# Designing a minibinder for streptothricin hydrolase

The surface of streptothricin hydrolase covered by this binder is made of helices, a short strand and nearby loops. Much of it is charged, with aspartates and glutamates lying alongside lysines, while a tryptophan, a tyrosine, a leucine and a valine offer places to pack. The enzyme comes from Bacillota, and the sequence used here may be just one domain of it.

Target sequence: MNALLVIDAQYGLIKQKNFKNEIKKIKELILTFKANKEIIIFTQHLDNDENNILFKDSPNVEIVKELKVYADYIVKKSTADAFFNTNLQDILIKHSIDNIVICGFNTEYCCMFTAIAGFDRGYKVTFIEDATGTVGDENLYEMPGLDIKDFVGSVLNWSNIIKVLYFDEFMEKR

Starting binder, 77 residues: HTPFVLAAIDAIARVDSPEVQTSPEAVRELARELRDLLRENGVEVPEVFANVQTVNELDNLRHFVSKQAFKKEEAAQ

Co-folded model of the target and the binder:
């Protein structure tokens, strides 16, 4: 059974850049999973630090309404690993999931960390690189020329334990 | 989509096919096709892909082809 994990599609992250193309791809992924009666799980990152953009009492933590209406489950988390101290694995076991498909935010943090954690827990993991986005850039990491999505996608696929596809490649297989 | 992107999409099913998954000769043949596809589209083939023998190496080449195809399509828009 397949589940779509929509990682941290929250206003606090999405308002920081133009993520229109990523959100469109995420919505199309959601709709194809819904059409196949497959499970859609959102994660919601909540931070205890009042200075964090995703501070738990801020309206910034809200999941984008356009997407949230399709959620079968919402998993609240406080680390980049959506499995750590959450009920995510309980939900996956309940629905006999053996395949997880990852999209959402940020590519090099919650998306990447959750993909690796999913593999370690025995799940087949597919990472949809261009249906992820990140508020980070080359300046944040002081690495001129850094293409974060390209780098993360390469690392994950070349490890040969996580399959990385572009959105249109994934949709062709559906 | 460009012809380059369409070929990259097609390559996914071919890498996953039973023939390629079980035949070293099919792996080498598809690797050659993918290297030729890169050259036809003006992309220099990285040395790491000059000699592809395993399914894992072939899928890494496939992913590199996908990356180049989608980058060129995006640049053309």
């Amino acid at each position: 059974m397949n589940a779509l994990l929509v990682i941290d599609a929250q206003y606090g992250l999405i308002k920081q850049k133009n993520f229109k193309n990523e959100i469109k791809k995420i919505k199309e992924l959601i709709l194809t999973f819904k059409a196949n009666k497959e499970i859609i799980i959102f994660t919601q990152h909540l931070d205890n630090d009042e200075n964090n953009i995703l501070f738990k009492d801020s309206p910034n933590v809200e999941i984008v309404k356009e997407l949230k209406v399709y959620a079968d489950y919402i998993v609240k988390k406080s680390t980049a690993d959506a499995f750590f101290n959450t009920n995510l694995q309980d939900i996956l076991i309940k629905h006999s999931i053996d395949n997880i498909v990852i999209c959402g935010f940020n590519t090099e943090y919650c998306c990447m960390f959750t993909a690796i954690a999913g593999f370690d827990r025995g799940y087949k993991v597919t990472f949809i690189e261009d249906a992820t986005g990140t508020v980070g850039d080359e300046n944040l990491y002081e690495m001129p020329g850094l293409d974060i999505k390209d780098f993360v996608g390469s690392v994950l696929n070349w490890s040969n334990i996580i399959k990385v596809l572009y959105f249109d490649e994934f949709m062709e297989k559906r | 989509h460009t012809p380059f992107v369409l070929a990259a999409i097609d390559a996914i099913a071919r890498v996953d096919s039973p023939e390629v998954q079980t035949s070293p000769e099919a792996v080498r043949e598809l690797a050659r096709e993918l290297r030729d596809l890169l050259r036809e589209n003006g992309v220099e083939v990285p040395e790491v892909f000059a000699n592809v023998q395993t399914v894992n190496e072939l899928d890494n080449l496939r992913h590199f082809v996908s990356k180049q195809a989608f980058k060129k399509e995006e640049a053309a828009q």

The binder meets this surface mainly through its first and fourth helices. In each round, a script mutates the best design so far, called the reference, and the variant is compared with it. All structures and changes in binding described here are computed predictions, with nothing measured in a lab.

## Round 1: Positions 12 and 62

Glutamine in place of Ile12, with tyrosine in place of Arg62, is predicted to be harmful, so the starting design remains the reference.

On the binder's first helix, Ile12 rests against the target's Leu165, Glu169 and Lys173, and glutamine loses touch with Glu169. On the fourth helix, Arg62 forms a salt bridge with that same glutamate and hydrogen bonds to the target's Asn157 and the backbone of Val164, though it sits near the like charge of Lys163. Tyrosine only packs against Glu169 and hydrogen bonds to it. The thinner network may explain the result, but either mutation could be responsible.

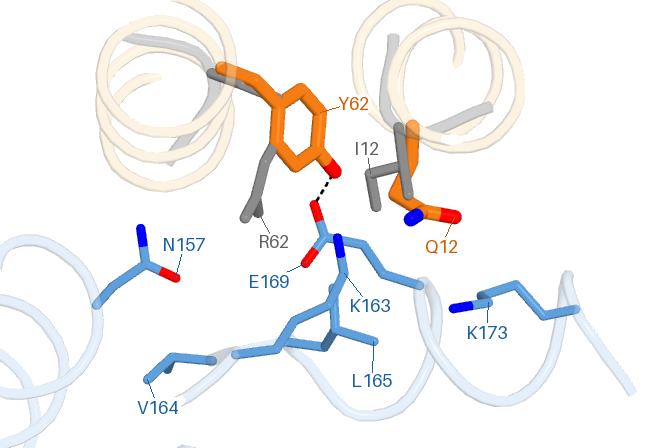
Glutamine in place of Ile12 and tyrosine in place of Arg62 near the target's Leu165, Glu169 and Lys173, with old side chains gray, new ones orange and target residues blue. Dashes in these pictures mark polar contacts in a single prediction; the text counts only contacts that most of the models share.

## Round 2: Positions 60 and 67

Phenylalanine in place of Asn60 and tryptophan in place of Lys67 are expected to hurt badly, and neither is kept.

Both sites are on the fourth helix. In the reference, Asn60 lies against the target's Trp158 and hydrogen bonds to Asn160, while Lys67 pairs with the target's Asp150 and hydrogen bonds to Ser154. The variant cannot be placed reliably on the target, so its contacts are unknown. Trading polar interactions for bulky rings is a plausible cause.

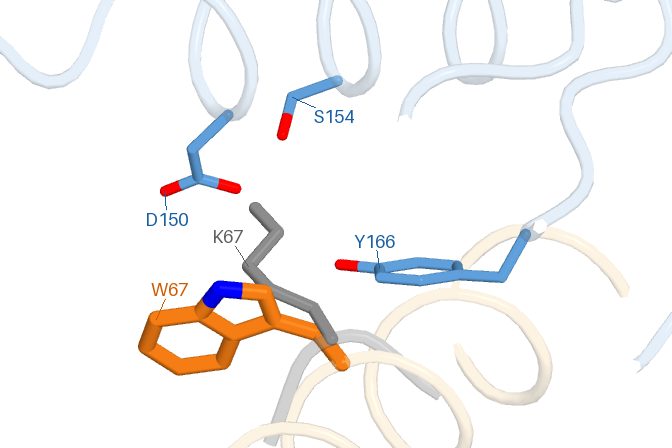
Tryptophan in place of Lys67, beside the target's Asp150, Ser154 and Tyr166.

## Round 3: Positions 1 and 60

Arginine in place of His1, with lysine in place of Asn60, is predicted to be helpful. This variant becomes the reference.

At the binder's N-terminus, a hydrogen bond to the target's Asp168 becomes a salt bridge, as suits arginine's dependable positive charge. Lys60 gives up the hydrogen bond to the target's Asn160 but stays against Trp158, whose ring can accommodate lysine's long carbon chain. Elsewhere, binder Val48 takes over from Phe49 against Trp158, and binder His63 gains a hydrogen bond to Glu129. The new salt bridge is an appealing explanation, though its share cannot be separated from the rest.

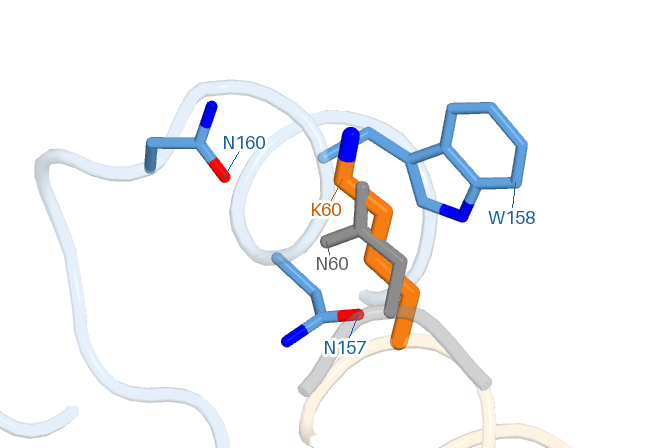
Lysine in place of Asn60, with the target's Asn157, Trp158 and Asn160.

## Round 4: Positions 60 and 67

With tryptophan in place of Lys60 and isoleucine in place of Lys67, the change is predicted to be very harmful. The reference keeps its lysines.

No trustworthy bound arrangement emerges. Isoleucine cannot reproduce the salt bridge from Lys67 to the target's Asp150, and tryptophan may be too bulky for the spot beside the target's Trp158.

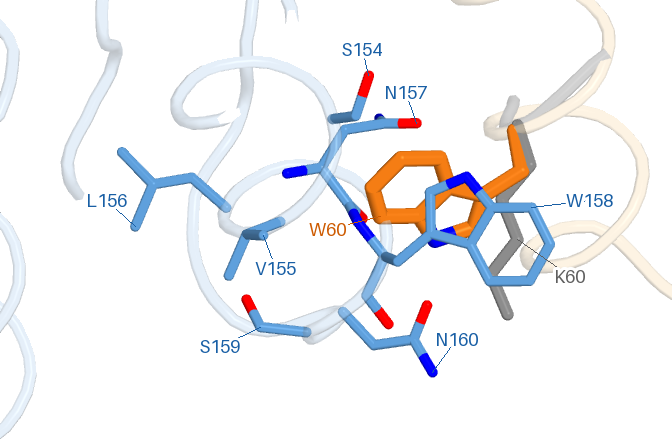
Tryptophan in place of Lys60, with the variant laid onto the reference's pose near the target's Asn157, Trp158 and Asn160.

## Round 5: Positions 1 and 60

Lysine in place of Arg1 and glutamate in place of Lys60 are expected to hurt, and the reference stands.

Lys1 still touches the target's Asp168 but makes no salt bridge, so preserving a charge need not preserve an interaction. Glu60 stays against the target's Trp158 and restores the hydrogen bond to Asn160. That bond may be too little to offset the lost salt bridge, or a negative charge may suit the aromatic ring less well.

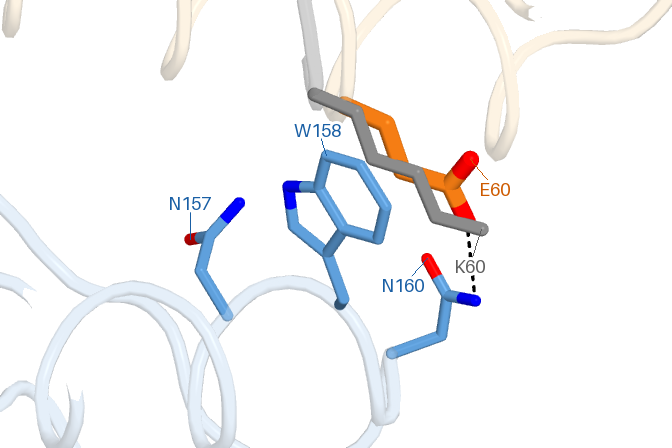
Glutamate in place of Lys60, next to the target's Asn157, Trp158 and Asn160.

## Round 6: Positions 9 and 16

The first helix receives histidine in place of Ile9 and serine in place of Asp16, a pair predicted to be harmful. Both are dropped.

Ile9 leans on the target's Asp168 and Glu172, whereas histidine reaches only Glu172. Asp16 forms salt bridges with the target's Lys163 and Lys173, which neutral serine exchanges for a hydrogen bond to Lys173. Binder Ile12 also loses contact with Leu165. The helix probably suffers from poorer packing, poorer charge pairing or both.

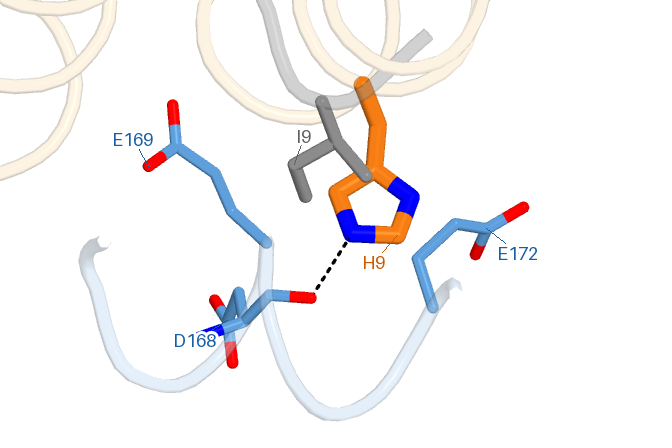
Histidine in place of Ile9, near the target's Asp168, Glu169 and Glu172.

## Round 7: Positions 16 and 60

Glutamine in place of Asp16, together with tyrosine in place of Lys60, is expected to hurt a great deal. The reference is unchanged.

The variant's position is too uncertain to read contacts from. Glutamine removes a negative charge facing the target's Lys163 and Lys173, and tyrosine again puts a ring at the site next to Trp158. Aromatic residues at binder position 60 look suspect, although each has come with another mutation.

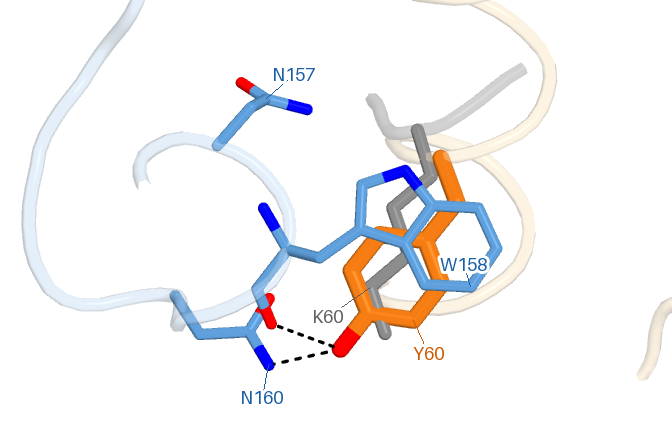
Tyrosine in place of Lys60, with the target's Asn157, Trp158 and Asn160.

## Round 8: Positions 12 and 70

Glutamate in place of Ile12 and arginine in place of Phe70 are expected to help, and both pass into the new reference.

Glu12 keeps isoleucine's packing against the target's Leu165 and Glu169 while adding salt bridges to Lys163 and Lys173. On the fourth helix, Arg70 still lies against the target's Tyr166 and turns a simple contact with Asp168 into a salt bridge. The likely lesson is shared: a charged side chain can pack with its carbon stem while its tip meets an opposite charge.

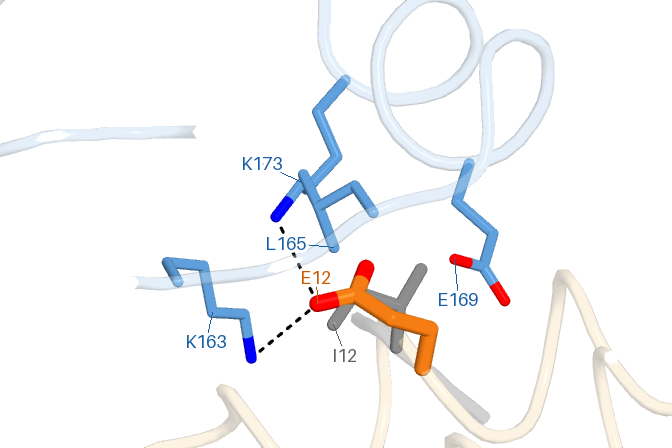
Glutamate in place of Ile12, among the target's Lys163, Leu165, Glu169 and Lys173.

## Round 9: Positions 62 and 70

Isoleucine in place of Arg62, with lysine in place of Arg70, is predicted to be harmless but no real improvement, so the reference stays.

Lys70 reproduces arginine's contacts with the target's Tyr166 and Asp168. Ile62 has no lasting contact with the target, giving up the Glu169 salt bridge and the Val164 backbone bond. It also removes a positive charge near the target's Lys163, and that relief may balance the losses.

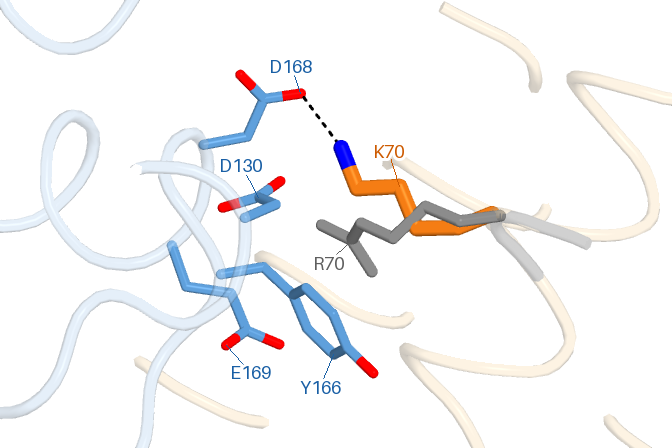
Lysine in place of Arg70, beside the target's Tyr166, Asp168 and Glu169.

## Round 10: Positions 70 and 71

Putting methionine in place of Arg70 and glycine in place of Lys71 is predicted to be very harmful, and the variant is set aside.

The binder adopts a different pose, in which neither new residue holds on to the target. Gone are the contacts of Arg70 with the target's Tyr166 and Asp168, and the salt bridge from Lys71 to Asp150. These charges may help position the fourth helix, and flexible glycine could also loosen its end.

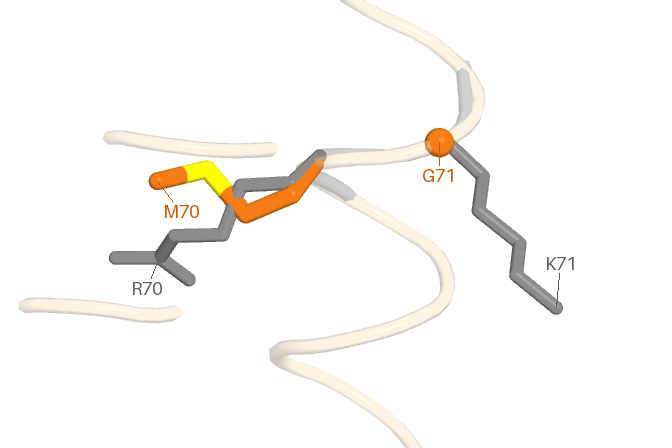
Methionine in place of Arg70 and glycine in place of Lys71, with the old binder laid onto the new pose and no target residue close enough to draw.

## Round 11: Positions 12 and 62

Isoleucine in place of Glu12 and aspartate in place of Arg62 are expected to hurt. Neither is carried forward.

Returning to isoleucine preserves packing against the target's Leu165 and Glu169 but forfeits the salt bridges to Lys163 and Lys173. Asp62 sets a negative charge beside the target's Glu169, where arginine offers an attraction. Both mutations appear to worsen the match of charges.

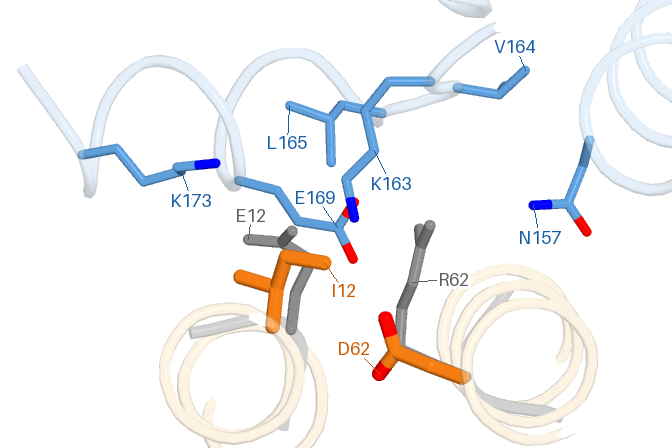
Isoleucine in place of Glu12 and aspartate in place of Arg62, near the target's Lys163, Leu165, Glu169 and Lys173.

## Round 12: Positions 6 and 32

Lysine in place of Leu6, with glutamate in place of Arg32, is predicted to be helpful, making this the new reference.

These sites, on the first and third helices, make no persistent contact with the target before or after. Binder Glu12 gains packing against the target's Lys173, but the contacts do not really explain the improvement. An indirect effect on the binder's own fold is possible.

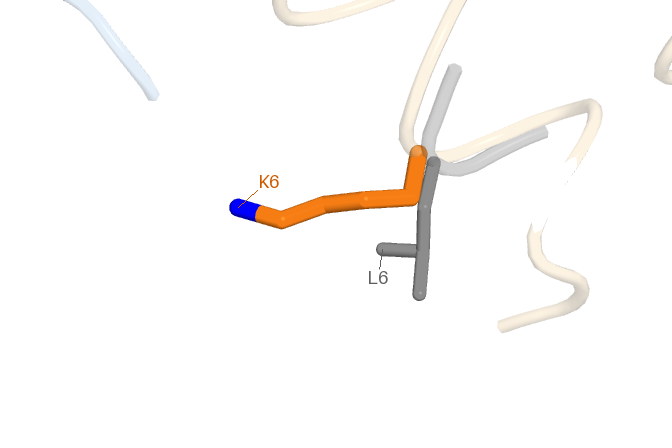
Lysine in place of Leu6, with no target residue near enough to be shown.

## Round 13: Positions 59 and 67

Arginine in place of Asp59 and glutamate in place of Lys67 are expected to hurt severely, and the reference holds.

On the fourth helix, Asp59 hydrogen bonds to the target's Asn157 and pairs with Lys163, while binder Lys67 pairs with Asp150. The variant yields no dependable pose. In the old arrangement, each reversed charge would face a like charge, which probably accounts for the outcome.

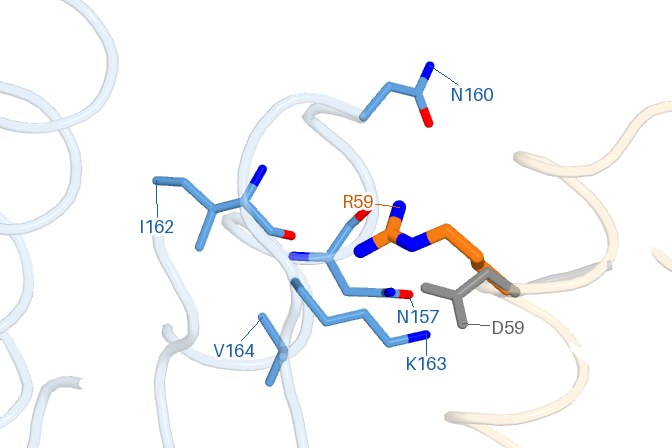
Arginine in place of Asp59, with the variant laid onto the reference's pose near the target's Asn157, Asn160 and Lys163.

## Round 14: Positions 56 and 62

Tyrosine in place of Asn56, combined with aspartate in place of Arg62, is predicted to be very harmful. Both are discarded.

Tyr56, on the fourth helix, touches the target's Asn160 just as asparagine does. Asp62 again loses arginine's bonds and sits close to the target's Glu169. Repulsion there is a likely contributor, and new salt bridges elsewhere, such as binder Arg1 to Glu172, do not rescue the design. The contacts leave tyrosine's part unclear.

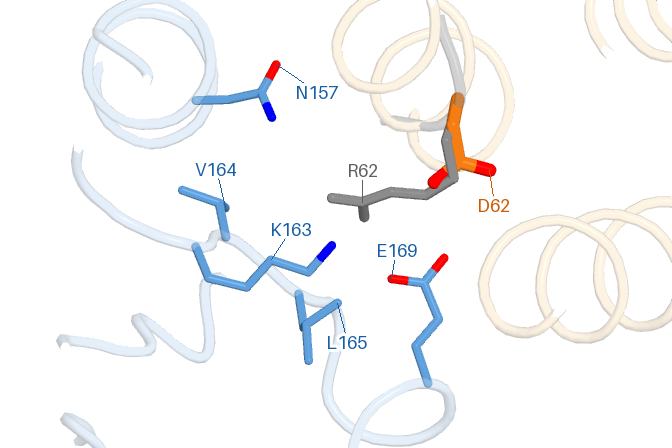
Aspartate in place of Arg62, with the target's Lys163, Val164 and Glu169.

## Round 15: Positions 49 and 62

Leucine in place of Phe49 and alanine in place of Arg62 are expected to hurt, leaving the reference as it is.

In the current reference, the loop residue Phe49 rests against the target's Trp158, which leucine only grazes. Alanine is too short to maintain arginine's bonds to the target's Val164 and Glu169. Since round 9 tolerates losing those bonds, reduced packing on Trp158 may matter here, though alanine and isoleucine need not behave alike.

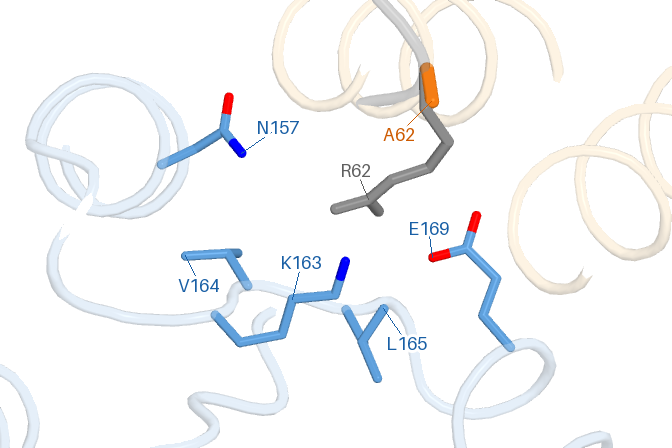
Alanine in place of Arg62, near the target's Lys163, Val164 and Glu169.

## Round 16: Positions 12 and 67

Asparagine in place of Glu12, with tyrosine in place of Lys67, is predicted to be strongly harmful, and neither is adopted.

Asn12 touches only the target's Glu169, losing Leu165 and the salt bridges to Lys163 and Lys173. Tyr67 still lies against the target's Asp150 but cannot pair with its charge. Binder Asp16 picks up a salt bridge to Lys163, apparently too little to compensate.

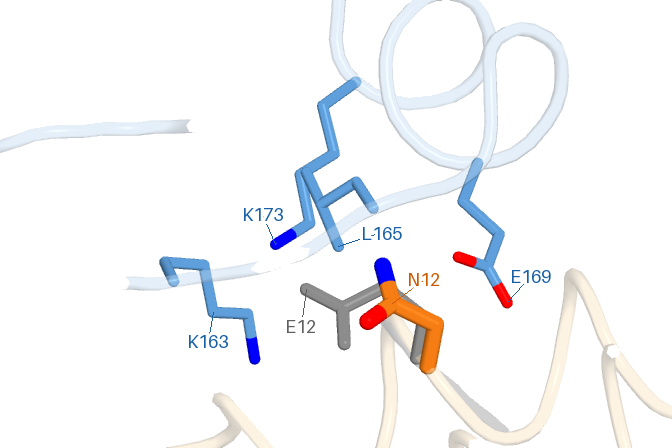
Asparagine in place of Glu12, among the target's Lys163, Leu165, Glu169 and Lys173.

## The best design

The reference from round 12 is the best overall. It carries Arg1, Lys6, Glu12, Glu32, Lys60 and Arg70, and is predicted to bind far better than the starting design, with moderate confidence in the modelled interface.

Final sequence: RTPFVKAAIDAEARVDSPEVQTSPEAVRELAEELRDLLRENGVEVPEVFANVQTVNELDKLRHFVSKQARKKEEAAQ

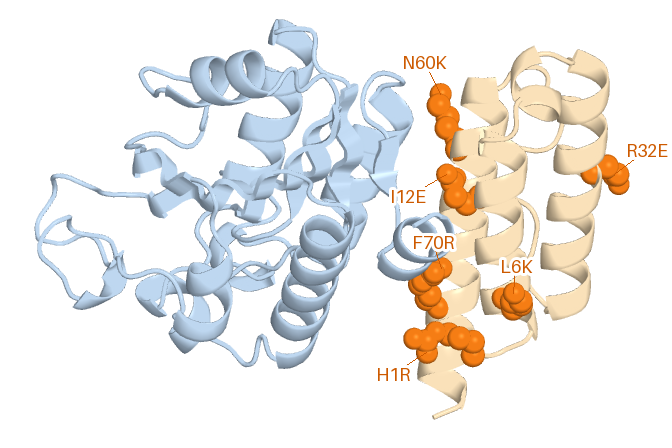
The whole final complex, with the target pale blue, the binder pale orange and side chains that differ from the start as orange spheres.

## What this target wants from a binder

The predictions favor charges matched site by site, though mutations always come in pairs here, so individual roles are inferred. Acidic residues at binder positions 12, 16 and 59 suit the patch formed by the target's Lys163 and Lys173, with glutamate at 12 also packing against Leu165. Lysines at binder positions 67 and 71 suit the target's Asp150, and arginine at 1 suits Asp168. Position 70 favors a long, positive side chain that can lie along the target's Tyr166, although its salt bridge to Asp168 is absent from the final model.

Around the target's Trp158, the favored arrangement is packing from binder Val48, Phe49 and Lys60. Binder Ile9 and Asn56 add further packing, while His63 and Ser66 supply hydrogen bonds whose importance is untested. Arginine fits binder position 62, but isoleucine is tolerated there alongside Lys70.

The predictions disfavor designs with an aromatic ring at position 60, aspartate at 62, or neutral or reversed charges in place of the charged residues at 12, 16, 59, 70 and 71. Every variant that replaces Lys67 is expected to bind far worse.